User: The target is an ASCH domain-containing protein from Enterococcus.

Target sequence: MEQQHPTIHTLKIETEFFKAVKERRKTFEIRKNDRNFQVGDILILEEYMNGMYLDDECEAEVIYITDYAQREGYVVLGIELH

Starting nanobody, with each chain numbered sequentially: QVQLQESGGGLVQAGDSLRLSCTTSGSTFSKLVMGWFRQAPGEEREFGASIFSSGYTNYADSVKGRFTISRDNAKNTVYLQMNSLKAEDTAVYYCAALRPRGGTYPNDYNYWGQGTQVTVSS

Here is the predicted structure of the unmutated complex.
């Protein structure tokens, strides 16, 4: 299937990490690459706690990807908050 | 459920401008990612533009610089301002919405309007 627009990934993020990302202190995500992440993709990070969505989210662009020194199947996504 | 209704299509001359509107109901508009897609006869539906809840926008290369997507959360409406129209812009234009909720595969716009015809004569 051929993509003609930015791929959008919706991901759960636990509250402590959500806060850090929104405060621009955490500029990366470590994720299993079961989504075939690409530079330019957009992440919608949905705040999640105790099995429940908290109805808050933020948007970030993937600007860098590496699997250096990661367990097999995992990547570090460098992200830039919108 | 989200319901989408496009309006503003019509017949115009090459070089003209046209503004499409899409109104939503049935969900919290301000949380939706909104998009415009188009489909010419015999072609696959293609991406035109999108606007995120933050106001961040994306455009297909074919329309960048000519089309502008915008949203008005008070009116639950997304707009597509189309300038410098060309014959190749002739298509049915579809409004689409994505309600973000975890675990979905990428580019899964969940809700679609019925479409509005734009015809650009030369």
């Amino acid at each position: 299937m051929e993509q003609q627009h930015p791929t959008i990934h919706t991901l759960k993020i636990e509250t402590e990490f959500f806060k850090a990302v929104k405060e621009r202190r955490k500029t990366f995500e470590i994720r299993k690459n079961d989504r075939n992440f690409q530079v330019g993709d957009i992440l919608i990070l949905e705040e999640y706690m105790n099995g429940m969505y908290l109805d808050d989210e933020c948007e970030a662009e993937v600007i860098y990807i590496t699997d250096y020194a990661q367990r097999e199947g995992y990547v570090v996504l460098g992200i830039e908050l919108h | 459920q989200v319901q989408l209704q496009e309006s503003g299509g019509g017949l115009v001359q090459a070089g003209d401008s046209l503004r499409l509107s899409c109104t939503t109901s049935g969900s919290t508009f301000s949380k939706l990612v909104m998009g415009w897609f188009r489909q010419a006869p015999g072609e696959e539906r293609e991406f035109g533009a999108s606007i995120f809840s933050s106001g961040y926008t994306n455009y297909a290369d074919s329309v960048k610089g000519r089309f502008t997507i915008s949203r008005d959360n008070a009116k639950n409406t997304v707009y597509l301002q189309m300038n410098s129209l060309k014959a190749e812009d002739t298509a049915v234009y579809y409004c689409a919405a994505l309600r973000p909720r975890g675990g979905t595969y990428p580019n899964d716009y969940n809700y679609w309007g019925q479409g509005t015809q734009v015809t650009v004569s030369s």

Reply: All structures and outcomes here are computed, with no experiment behind them.

User: Is the binder mutant S54W+P106T+Y109G better, worse or tied?

Reply: Worse, by prediction. In the starting template, Ser54 hydrogen-bonds to target Glu59, and Pro106 rests against target Thr7 and His9. The mutant cannot be placed reliably, so the cause stays open.

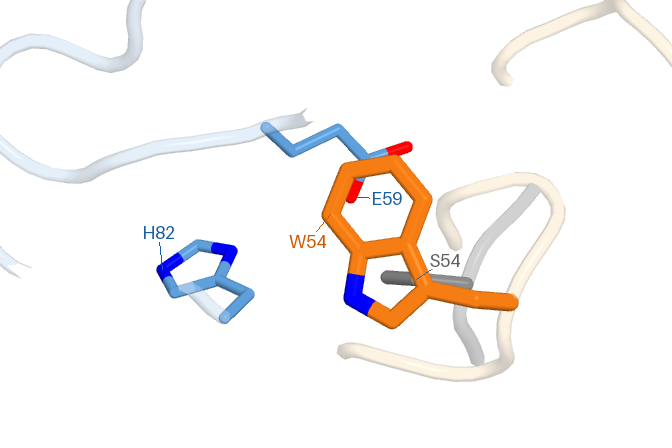
S54W is overlaid on the template's pose, with the old side chain gray, the new orange, and target Glu59 and His82 blue. In every panel, a dashed line is a polar contact in that particular model; a bond that most other predictions lack is treated as absent in the text.

User: Would swapping the template for G102D+T104H improve it?

Reply: Yes, the predicted gain is large, and this becomes the template. Gly102's backbone bonds to target Glu46 and Tyr53 vanish, and neither new residue holds a steady contact. The binder shifts, bringing its Tyr105 against target His9 and Arg35, which may explain the gain.

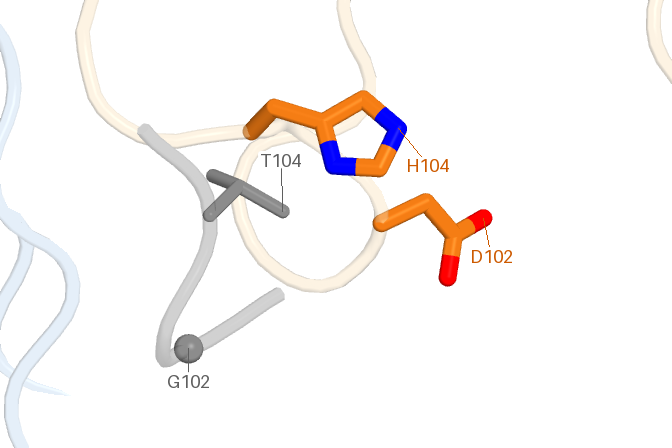
G102D+T104H is shown with the earlier binder laid onto the mutant's pose.

User: How would F52M+R101S+Y105D change engagement?

Reply: It sharply weakens predicted engagement, leaving no trustworthy pose. Phe52 had covered a patch including target Pro6, Ile8 and Ile42, Arg101 paired with target Glu46, and Tyr105 met target His9. Any of these losses could matter.

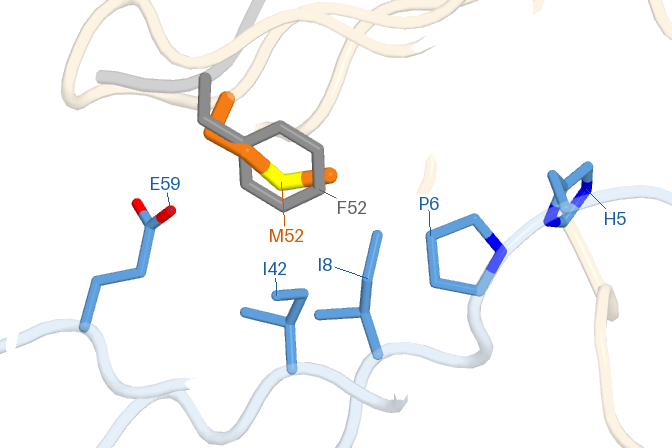
F52M is shown with target Pro6, Ile8 and Ile42.

User: How does S54R+Y56D+Y59W rate?

Reply: Far worse in the model, with no dependable placement. Ser54 had bonded to target Glu59, and Tyr56 lay against target Ile42 and His82. Aspartate may suit that partly greasy surface poorly.

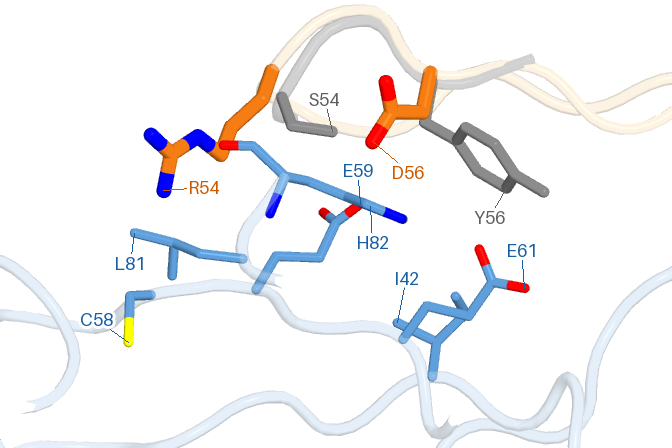
S54R+Y56D is overlaid on the template's pose beside target Ile42, Glu59 and His82.

User: Would S53M+P106T+N107V make a better template?

Reply: Yes, it is a predicted improvement and is kept. Met53 reaches target Ile44, while Val107 trades asparagine's hydrogen bonds for contact with target His5. Thr106 bonds backbone to backbone with target Ile8, plausibly using the amide hydrogen that proline lacks, though the credit cannot be divided.

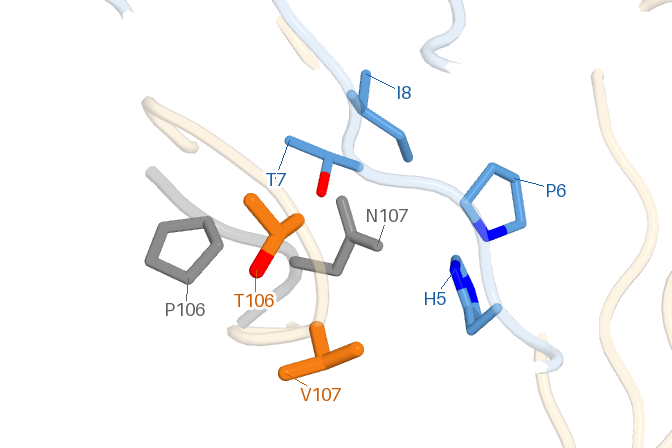
P106T+N107V is shown with target His5, Thr7 and Ile8.

User: What does V33T+Y56E+Y59W do to engagement?

Reply: Modelled engagement falls steeply, and the pose is uncertain. Val33 and Tyr59 only grazed the target, so suspicion falls on replacing the ring beside target Ile42 and His82 with a charge.

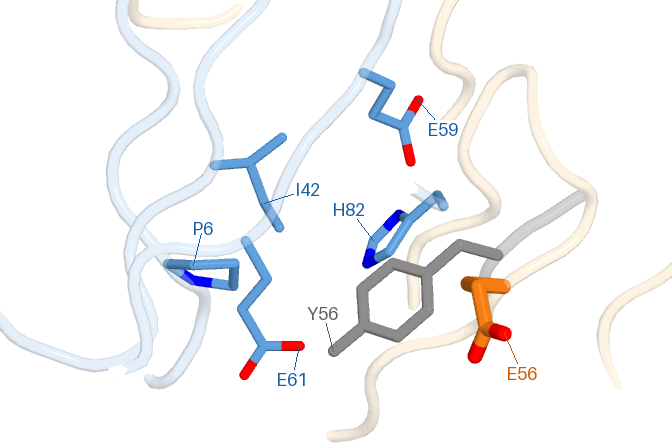
Y56E is shown with target Ile42, Glu59 and His82.

User: Is P100E+T106M better, worse or level?

Reply: Far worse, as computed. Glu100 gains a backbone bond to target Thr10 but gives up proline's contact with target Ile44. Met106 loses the backbone pairing with target Ile8.

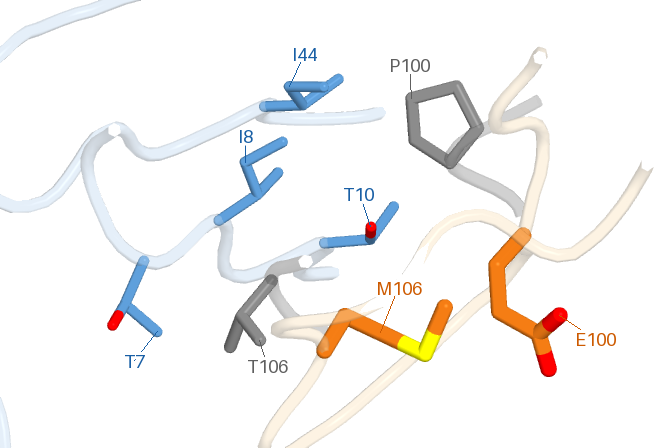
P100E+T106M is shown with target Ile8, Thr10 and Ile44.

User: Would moving to F29L+P100S+T106G help?

Reply: No, it is a large predicted setback. Position 29 has no steady contact either way, and Ser100 keeps target Ile44 while bonding to target Glu46. Gly106 loses the bond to target Ile8, perhaps because glycine loosens the loop.

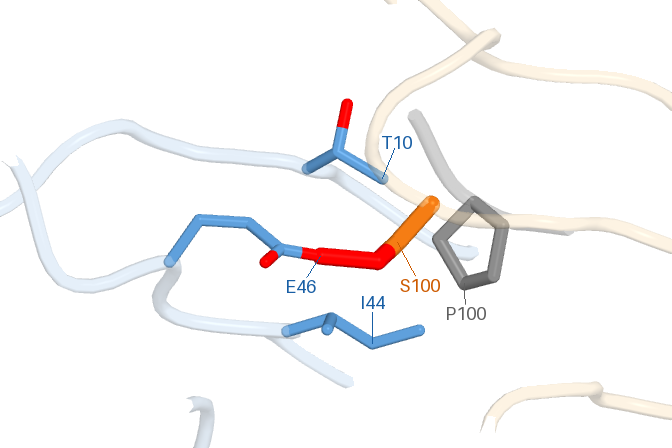
P100S is shown with target Thr10, Ile44 and Glu46.

User: How does R99H+T106D affect engagement?

Reply: It is expected to weaken greatly. Arg99 had only brushed target Asp55, whereas Asp106 gives up the backbone bond to target Ile8. That recurring loss suggests branched threonine helps hold the backbone in a pairing shape.

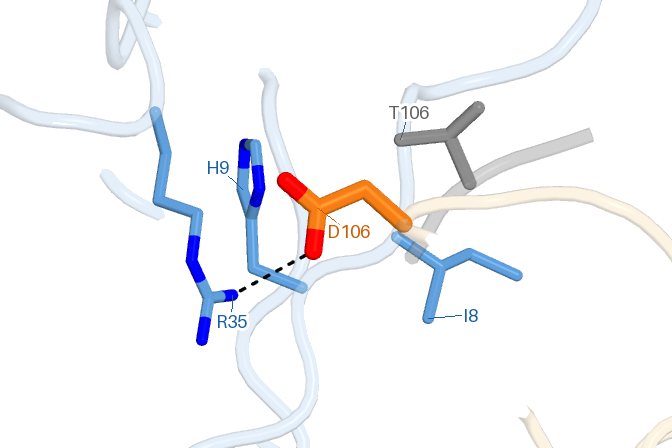
T106D is shown near target Ile8 and His9, with the earlier binder laid onto the mutant's pose.

User: Where does N58Q+Y109M rank?

Reply: Far below the template in prediction. Gln58 still meets target Pro6, but Met109 loses tyrosine's packing and hydrogen bond with target His5, the likelier cost.

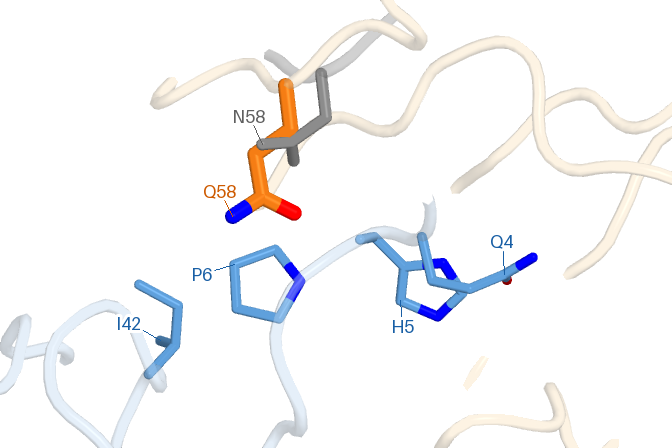
N58Q is shown with target His5 and Pro6.

User: Would Y56F+G103V be an upgrade?

Reply: No, it is a predicted sideways step, so the template stays. Phe56 keeps target Ile42 and His82, suggesting the hydroxyl is dispensable. Val103, like glycine, only skims target Thr10.

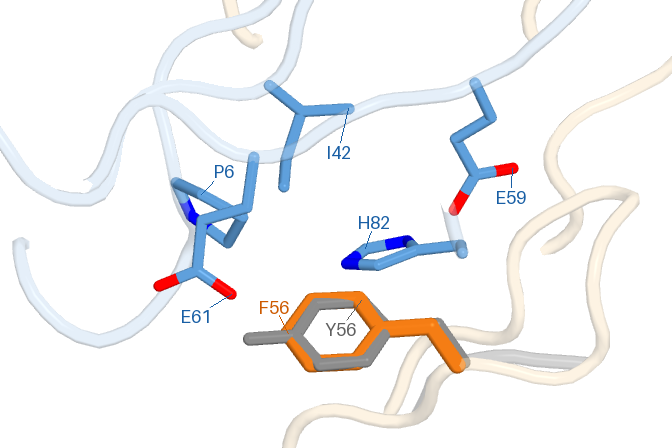
Y56F is shown with target Ile42 and His82.

User: How would S50K+S54D alter engagement?

Reply: Predicted engagement drops heavily, without a credible pose. The serines had hydrogen-bonded to target His5 and Glu59, respectively. Lysine may crowd the first, and aspartate may repel the second.

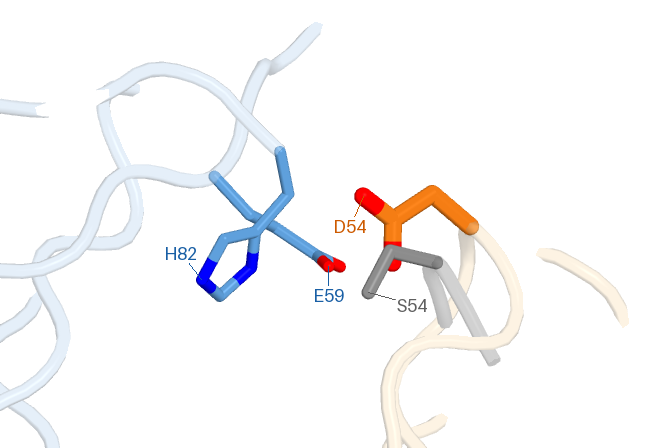
S54D is shown with target Glu59 and His82.

User: Better, worse or tied for S50Y+F52Y+R101W?

Reply: Far worse computationally, with placement unresolved. Larger side chains may not fit around target His5, and tryptophan cannot replace Arg101's salt bridges to target Glu46 and Asp55.

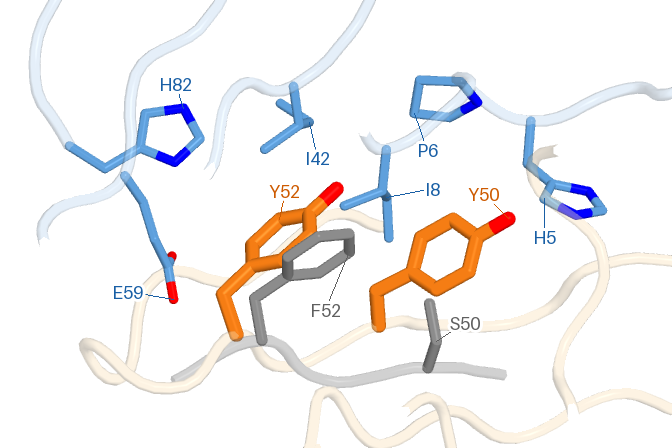
S50Y+F52Y is shown with target His5, Pro6 and Ile8.

User: Should K31N+R101H+T106H replace the template?

Reply: No, the model shows a major setback and no reliable pose. Lys31 and Arg101 had offered positive charge to target Glu46, Asp55 and Glu57. Removing it may hurt, as may disturbing Thr106's pairing with target Ile8.

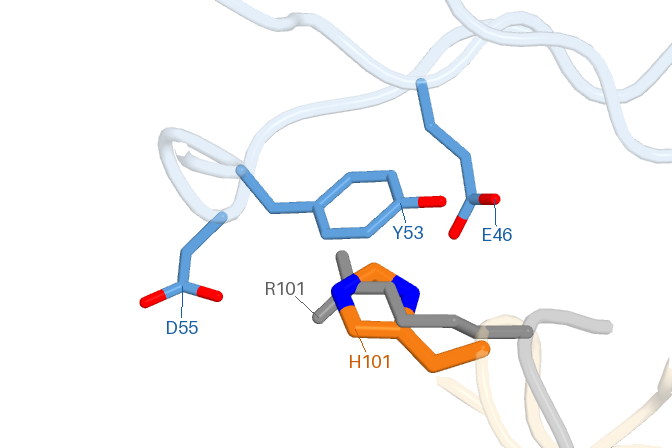
R101H is shown with target Glu46, Tyr53 and Asp55.

User: What happens to engagement with L98Q+R101V+Y109F?

Reply: It weakens in the prediction. Val101 forfeits the salt bridges to target Glu46 and Asp55. Phe109 still touches target His5 without hydrogen-bonding, and Gln98's new bond to that histidine apparently does not compensate.

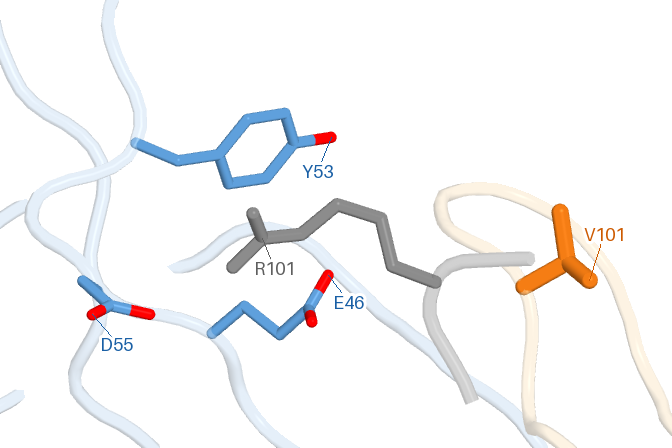
R101V is shown with target Glu46, Tyr53 and Asp55.

User: How does V33I+N58V+Y105S compare?

Reply: It is predicted to be better and becomes the template. The longer Ile33 reaches target Ile8, Val58 keeps target Pro6, and Ser105 hydrogen-bonds to target His9 and Arg35, where tyrosine had come to contribute little contact. Both nonpolar packing and polar bonding may help.

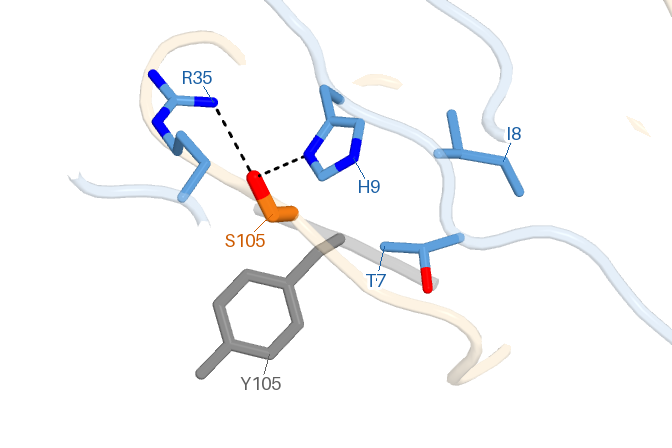
Y105S is shown with target His9 and Arg35.

User: Would adopting S50L+Y56K improve things?

Reply: No, it is a large computed setback. Lys56 still meets target His82, but Leu50 presses against target His5 without serine's hydrogen bond. Binder Tyr109 also loses that histidine, possibly through crowding.

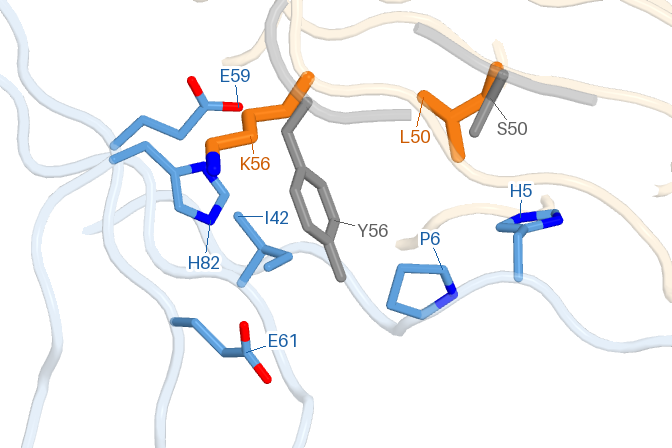
S50L+Y56K is shown with target His5 and His82.

User: Which design comes out best overall?

Reply: The one carrying V33I+S53M+N58V+G102D+T104H+Y105S+P106T+N107V, predicted to be far better than the start, with a confidently modelled interface.

Final sequence: QVQLQESGGGLVQAGDSLRLSCTTSGSTFSKLIMGWFRQAPGEEREFGASIFMSGYTVYADSVKGRFTISRDNAKNTVYLQMNSLKAEDTAVYYCAALRPRDGHSTVDYNYWGQGTQVTVSS

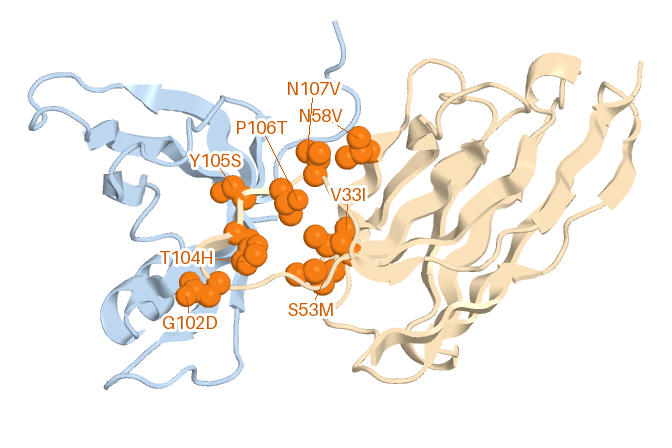
The final complex shows the target pale blue, the binder pale orange and the mutated side chains as orange spheres.

User: What does this target want from a binder?

Reply: The predictions favor a CDR3 loop that pairs with the target's strand, backbone to backbone: binder Gly103 and His104 with Thr10, and binder Thr106 with Ile8. Alongside, small polar Ser105 bonds to target His9 and Arg35, and Asp102 ends up salt-bridged to target Lys12.

They also favor nonpolar side chains at binder positions 33, 52, 53, 58 and 100, covering target Pro6, Ile8, Ile42 and Ile44, and an aromatic ring at 56 against target His82. Around these, binder Ser50 and Tyr109 hydrogen-bond to target His5, Ser54 to target Glu59, and Lys31 pairs with target Asp55 and Glu57.

They disfavor bulk or charge at binder positions 50 and 54, charge at 56, and replacing Thr106 or Tyr109. Every mutant replacing binder Arg101 also fares worse, although it is not among the final contacts. Since the mutations always come in groups, these preferences remain inferences.